# Designing a minibinder against a CdiI immunity protein

The target was a CdiI immunity protein domain-containing protein, and the sequence used may be just one domain of it.

Target sequence: MPVQKYKKYYTLMFDQNKELFDHFAKIHHGYQADPSAWSDQFHQVGQDIKDVMRDWERRLCSGTERGHYAQYSSKLAEKFWLEIKQEFPLIDEVGLIKKQLAHSRLLKK

Starting binder, 89 residues: GPPRKPVLAELPNGEFIVERFPASATNDEIEEMIAEEYGVNPDDVTIYGGWPPNATLEQIYEDLKAVYADDPDIDLPKIKKLVKEAMNQ

Backbone model:
Amino acid sequence: MPVQKYKKYYTLMFDQNKELFDHFAKIHHGYQADPSAWSDQFHQVGQDIKDVMRDWERRLCSGTERGHYAQYSSKLAEKFWLEIKQEFPLIDEVGLIKKQLAHSRLLKK
Amino acid sequence: GPPRKPVLAELPNGEFIVERFPASATNDEIEEMIAEEYGVNPDDVTIYGGWPPNATLEQIYEDLKAVYADDPDIDLPKIKKLVKEAMNQ
């Protein structure tokens, strides 16, 4: 069944990186329940996850910077990230260090 | 009449359209207009972008080629045809 491009790209991203996303889903769940216990894994694996997500966003929106006359919409990328946030609602917290003392132990590992 | 801009959008079934809308309309307003026309939920319409009302067919074709020529998910010849139809009314 045909679907919009952003949904197709979300599915391909997940399918082509299934082990990484399945691993992060467990970490994300743990972080939701106990952030201090899961923070190291959340931010370390989460960095890899965000790199994959940004790569697929670039593929989804590829080439729009080469347009000279068009006004391109942010709606395509916004819908892609909304799909992501339904599965990973805390994704924007990846890489945010809330306290240096609390996170410095984690960053040194 | 008031100036109108061509807009490229994707319907919930994955089909693309190119239609002209008031140049002053926001993308949210255009989503609502498309949704009403096609009988779909406006949240399921995706606006890709548009061109100013004074853009020529050649300028639009130049952009489409630069942006979408290598995109396997965009049927460039079909989009070009839709643009030509929209510009001719």

The site had two parts: the target's N-terminal region, including Q4, K5, K8 and Y9, and a loop from G67 to S73 flanked by helices bearing R66, K75, L76 and K79. The binder's third strand paired with that loop, and its second helix lay against it. All structures and binding outcomes here are computed predictions, and none comes from an experiment.

## The third strand and second helix

Trial 1 made the replacements G49A, Y68T and D73E. Binder G49 and Y68 had only grazed target Y72, while D73 had packed against target K5, K8 and Y9, with a salt bridge to K8 and a hydrogen bond to Y9. The predicted consequence was that binding worsened. A49 now packed against target Y72, but T68 made no lasting contact and E73 kept only the salt bridge. The longer acid may have fitted less well, though it was not tested alone.

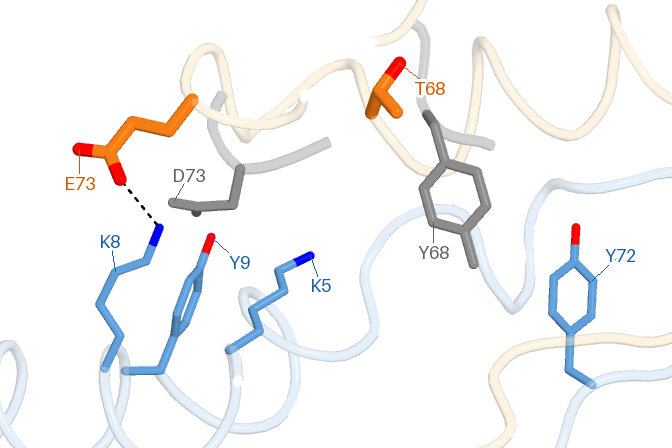
Binder replacements D73E and Y68T beside target K5, K8, Y9 and Y72, with old side chains gray, new ones orange and target residues blue. Here and below, any dashes link polar atoms that lie close in one sampled model; the description keeps to bonds found in a majority of the models.

Trial 2 combined P12I, E62L and Y68W, at binder positions that had brushed target Q4, H68/Y69 and Y72, respectively. The predicted effect was weaker binding. W68 gained packing against target Y72, while I12 and L62 stayed peripheral. The contacts did not explain the decline.

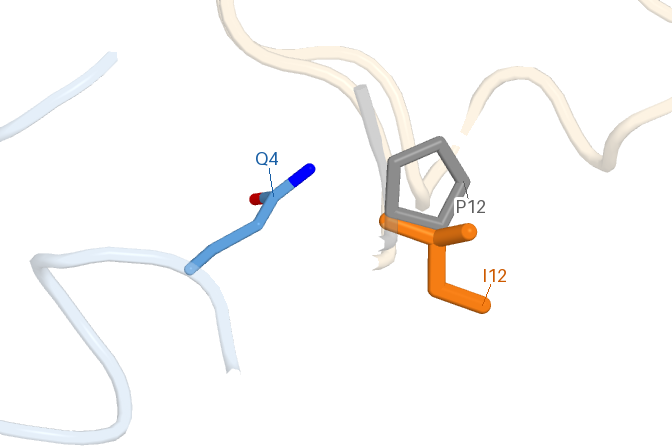
Binder replacement P12I near target Q4.

Trial 3 tried D44E, I47L and P52G. Binder D44 and I47 had made backbone hydrogen bonds to target Q4 and S73, respectively; I47 had also packed against S73, and P52 had skimmed target Y69. This variant's modelled grip was far looser. E44 kept its bond and G52 lost touch, while L47 moved from target S73 to Y72. New backbone bonds joined binder Y48 to target Y72 and binder G50 to target A70, suggesting that the strand had shifted into a less favorable pairing.

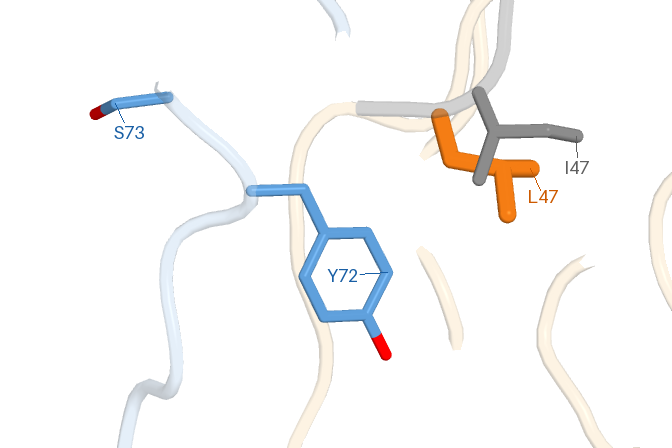
Binder replacement I47L with target Y72 and S73.

Trial 4 introduced E31Q, E62V and Y68F. Binder E31 had packed against target K75 and formed a salt bridge with it, whereas E62 and Y68 had only marginal contacts. The variant was dropped, with much worse predicted binding. Neutral Q31 hardly reached the lysine, V62 and F68 held no stable contact, and binder D73 lost several of its own. The missing charge pair was a plausible contributor.

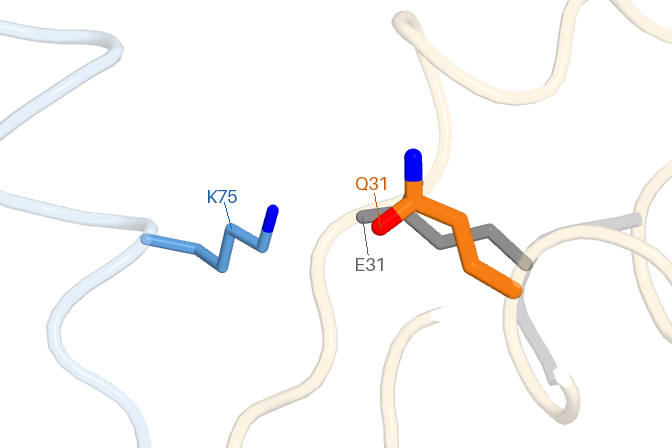
Binder replacement E31Q beside target K75.

## The binder's loops and strand edge

Trial 5 made N13W, D71Y and D73L. Binder N13 had lain lightly against target P2 and V3, D71 had formed a salt bridge with target K5, and D73 had engaged target K5, K8 and Y9. The computed interaction was greatly weakened. The variant could not be placed reliably on the target, so its contacts were unknown. Exchanging two acids for uncharged, greasier residues probably suited those lysines poorly.

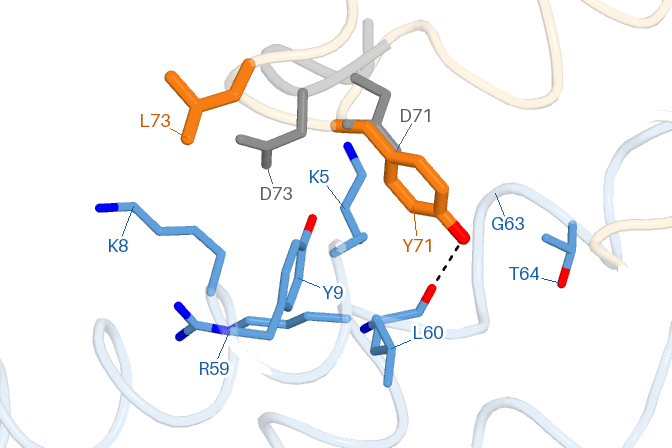
Binder replacements D71Y and D73L among target residues including K5, K8, Y9 and R59.

Trial 6 brought together N13D, G50Y and Y61L. Binder N13 had grazed target P2 and V3, G50 had paired backbone to backbone with target Q71, and Y61 had no regular target contact. Predicted binding improved, and all three were carried forward in the best design so far. Y50 kept the pairing and added packing against target Q71, while binder T46 gained a hydrogen bond to target K79. D13 and L61 remained marginal or out of contact. Tyrosine favors strands more than glycine does and may have steadied this one, but no replacement could be credited individually.

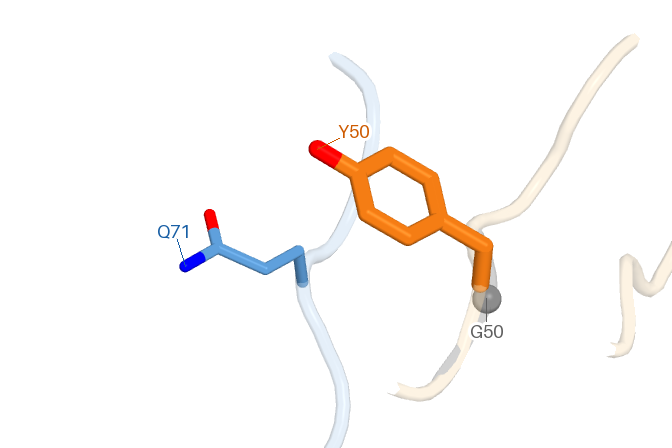
Binder replacement G50Y beside target Q71.

Trial 7 tested L11F, A66V and D73N. Binder L11 and A66 had made backbone hydrogen bonds to target Q4 and R66, respectively, with A66 also packing there; D73 had held its cluster of contacts at target K5, K8 and Y9. The expected effect was much weaker binding. F11 and V66 lost their backbone bonds, and N73 retained just a hydrogen bond to target K8. Losses at three separate places probably added up.

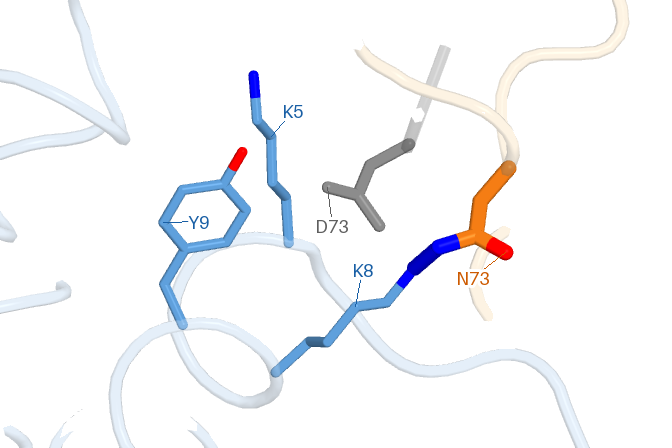
Binder replacement D73N with target K5, K8 and Y9.

Trial 8 made D73Q alone, changing the binder aspartate that bridged to target K8, hydrogen-bonded to Y9 and packed against both and K5. The variant's predicted grip was looser than that of the best design so far. Q73 still packed against target K5 and Y9, but the salt bridge became an ordinary hydrogen bond and the bond to Y9 disappeared. Together with the glutamate variant, this suggested that both aspartate's charge and its short reach mattered.

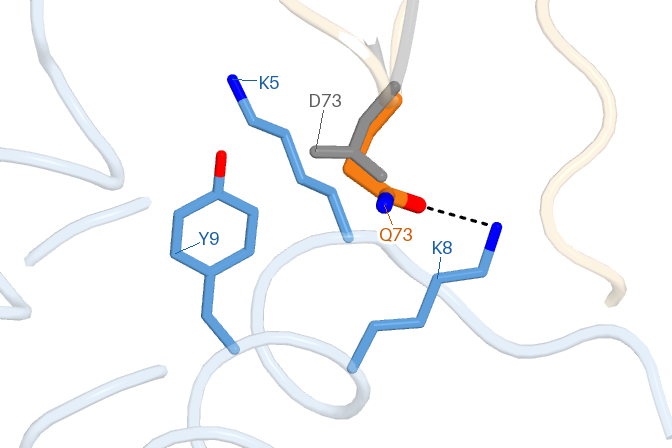
Binder replacement D73Q with target K5, K8 and Y9.

## Around the target's Q4, K75 and K79

Trial 9 was the single replacement T46I. Binder T46 had hydrogen-bonded to target Q4 and K79 and packed against L76 and K79. The prediction showed neither gain nor loss, and threonine stayed. I46 packed more broadly, against target Y6, K75, L76 and K79, but gave up both hydrogen bonds. Binder E10 also lost its backbone bond to target Q4, and binder D28 its salt bridge to target K75. Better nonpolar packing apparently just offset the polar losses.

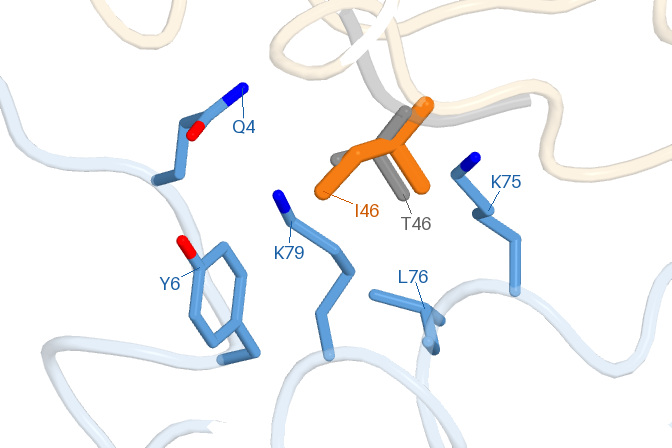
Binder replacement T46I with target Q4, Y6, K75, L76 and K79.

Trial 10 combined T46I with G49A and A69G. Binder T46 had the same polar and packing contacts as before, G49 had skimmed target Q71, Y72 and S73, and A69 had no persistent contact. The modelled interaction was strengthened, and all three joined the best design so far. I46 repeated its broader packing, A49 packed against target Y72, and G69 stayed clear of the target. Since T46I alone had been neutral, the gain seemed to need at least one of the others. Alanine's added methyl was a reasonable candidate, although G49A had also been part of the trial 1 variant, which was predicted to bind less well.

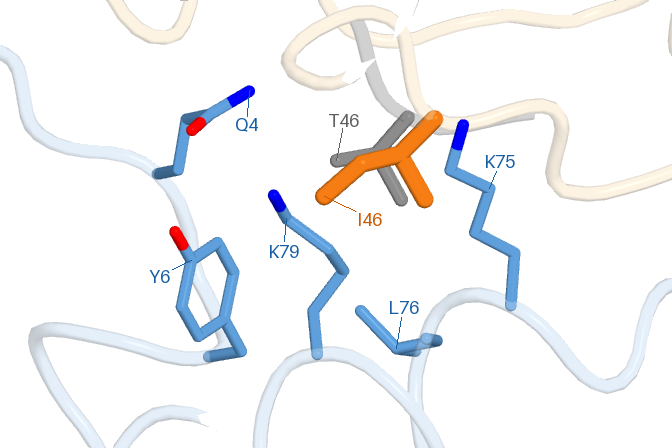
Binder replacement T46I amid target Q4, Y6, K75, L76 and K79.

Trial 11 applied L11I, E31K and D44P. Binder L11 and D44 had made backbone hydrogen bonds to target Q4, while E31 and D44 had formed salt bridges with target K75 and K79, respectively. Computed binding worsened sharply. No trustworthy bound arrangement emerged. K31 would have put a positive charge opposite a lysine, and P44 removed both an acid and a backbone NH, so several causes were possible.

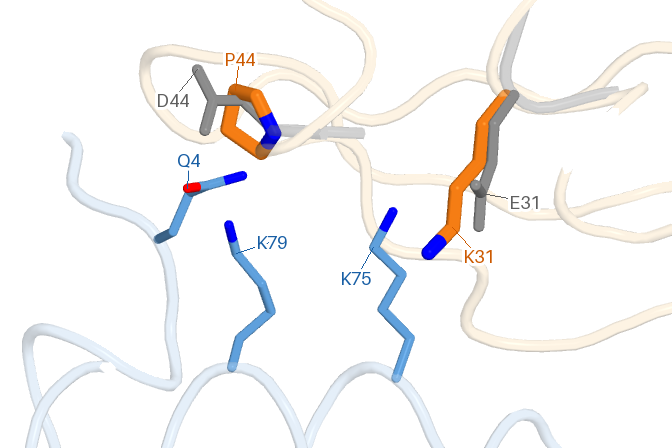
Binder replacements D44P and E31K near target Q4, K75 and K79, with the variant laid onto the earlier design's pose.

Trial 12 changed one residue, E10R. Binder E10 had packed against target Q4 and hydrogen-bonded to the backbone of K5. The modelled effect was far weaker binding. The position of the binder on the target became uncertain. Arginine's side chain cannot accept a hydrogen bond from a backbone NH as glutamate's can, and its charge probably clashed with the nearby lysines.

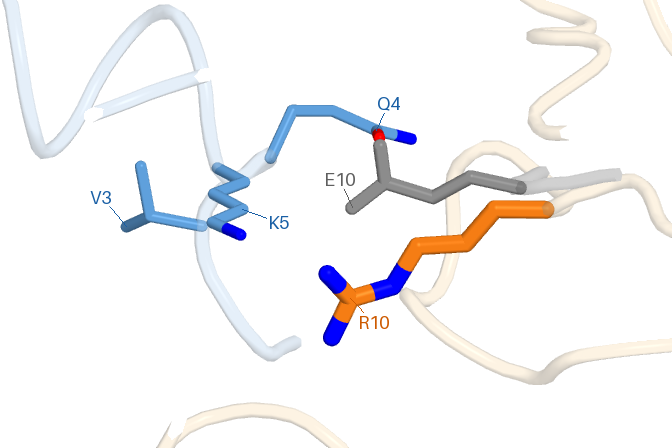
Binder replacement E10R beside target V3, Q4 and K5.

Trial 13 made G14S, E31Q and P52T. Binder G14 had brushed target V3 and Q4, E31 had packed and paired with target K75, and P52 had grazed target Y69. The modelled grip was looser than before. S14 gained packing against target P2 and a hydrogen bond to the V3 backbone, but Q31 again lost the salt bridge and T52 lost touch. The new contacts apparently could not cover the losses.

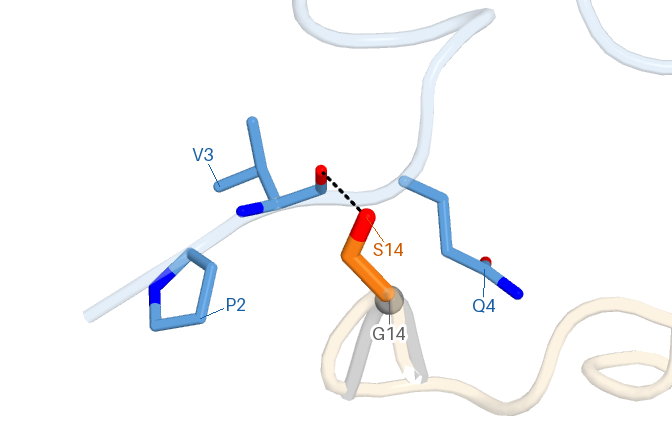
Binder replacement G14S with target P2, V3 and Q4.

## Along the target's loop

Trial 14 tested I47E alone. Binder I47 had packed against target S73 and hydrogen-bonded to it through the backbone. This variant was a keeper, predicted to bind better, and became the best design so far. E47 preserved the backbone bond and added a salt bridge to target K75. Binder D63 also gained a hydrogen bond to target Y72, although binder Y50 stopped packing against target Q71. An acid probably suited this position because it could reach the lysine while keeping the strand in place, which the leucine variant had not done.

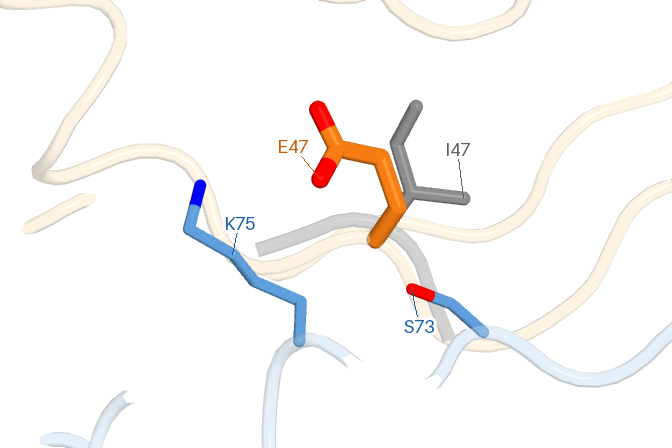
Binder replacement I47E with target S73 and K75.

Trial 15 combined Y50L, D63S and D71Q. Binder Y50 had paired with the backbone of target Q71, and D71 had bridged to target K5. Binder D63 had packed against target G67 and Y69 and hydrogen-bonded to Y72 and the backbone of H68, Y69 and A70. The predicted interaction was severely weakened. L50 kept its pairing, but S63 retained only the bond to target Y72, and Q71 of the binder traded its salt bridge for hydrogen bonds to target K5 and S62. Serine's single hydroxyl probably could not hold the loop as the carboxylate had, though the other replacements may have shared the blame.

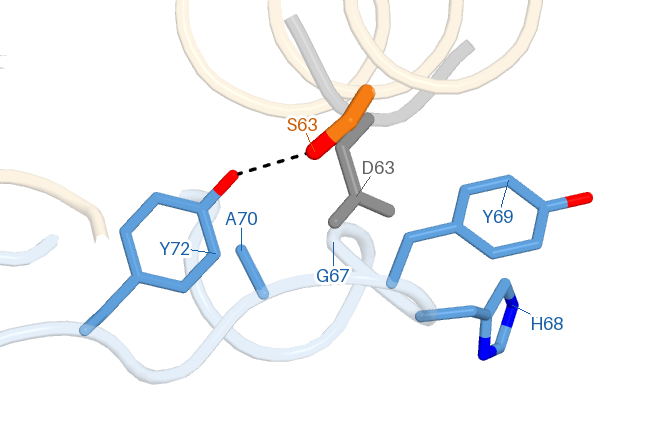
Binder replacement D63S with target G67, H68, Y69, A70 and Y72.

Trial 16 made Y48F, A49I and D73Q. Binder Y48 had paired with the backbone of target S73 and packed against L76, A49 had packed against target Y72, and D73 had engaged target K5, K8 and Y9. Predicted binding worsened greatly. F48 kept the pairing but lost target L76, I49 still touched target Y72, and Q73 lacked the salt bridge. Binder E31 and E47 also lost their respective links to target K75 and S73. The larger residue at position 49 may have nudged the strand, compounding the cost already predicted for D73Q.

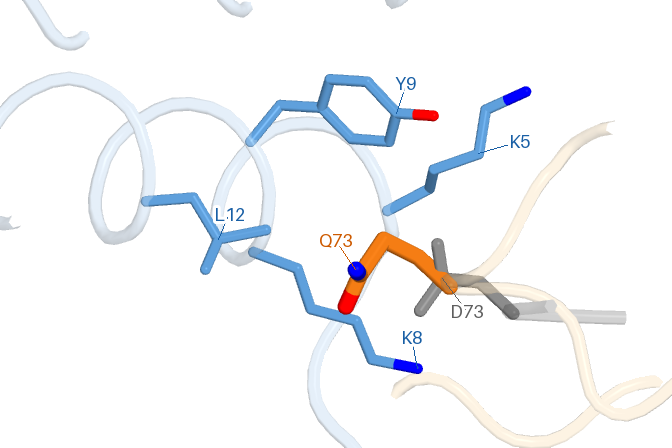
Binder replacement D73Q with target K5, K8, Y9 and L12.

## The whole interface

The best design overall came from trial 14 and carried N13D, T46I, I47E, G49A, G50Y, Y61L and A69G. It was predicted to bind far better than the starting design, with a confidently modelled interface.

Final sequence: GPPRKPVLAELPDGEFIVERFPASATNDEIEEMIAEEYGVNPDDVIEYAYWPPNATLEQILEDLKAVYGDDPDIDLPKIKKLVKEAMNQ

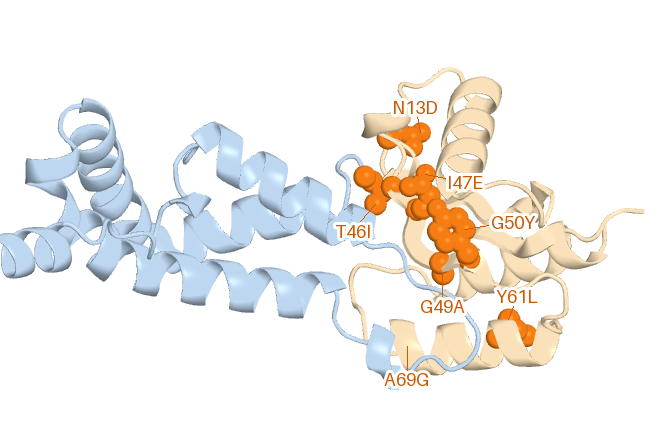
The whole final complex, with the target pale blue, the binder pale orange and side chains that differ from the start shown as orange spheres.

The predictions favored acids facing this lysine-rich site: binder E31 and E47 at target K75, D44 at K79, D71 at K5 and D73 at K8. They also favored carboxylates that bond to the target's backbone, with binder E10 at target K5 and D63 at the H68 to A70 loop. Single replacements supported E10, E47 and D73 directly; evidence for the rest came from combinations.

The favored binder strand stayed paired with target Q71 and S73 through binder Y50 and Y48. It placed a small alanine at 49 against target Y72 and an isoleucine at 46 against target Y6 and L76, although threonine had done equally well there when compared directly. The predictions argued against neutralizing or reversing the interface acids, lengthening binder D73, or accepting extra contacts at the price of a shifted strand.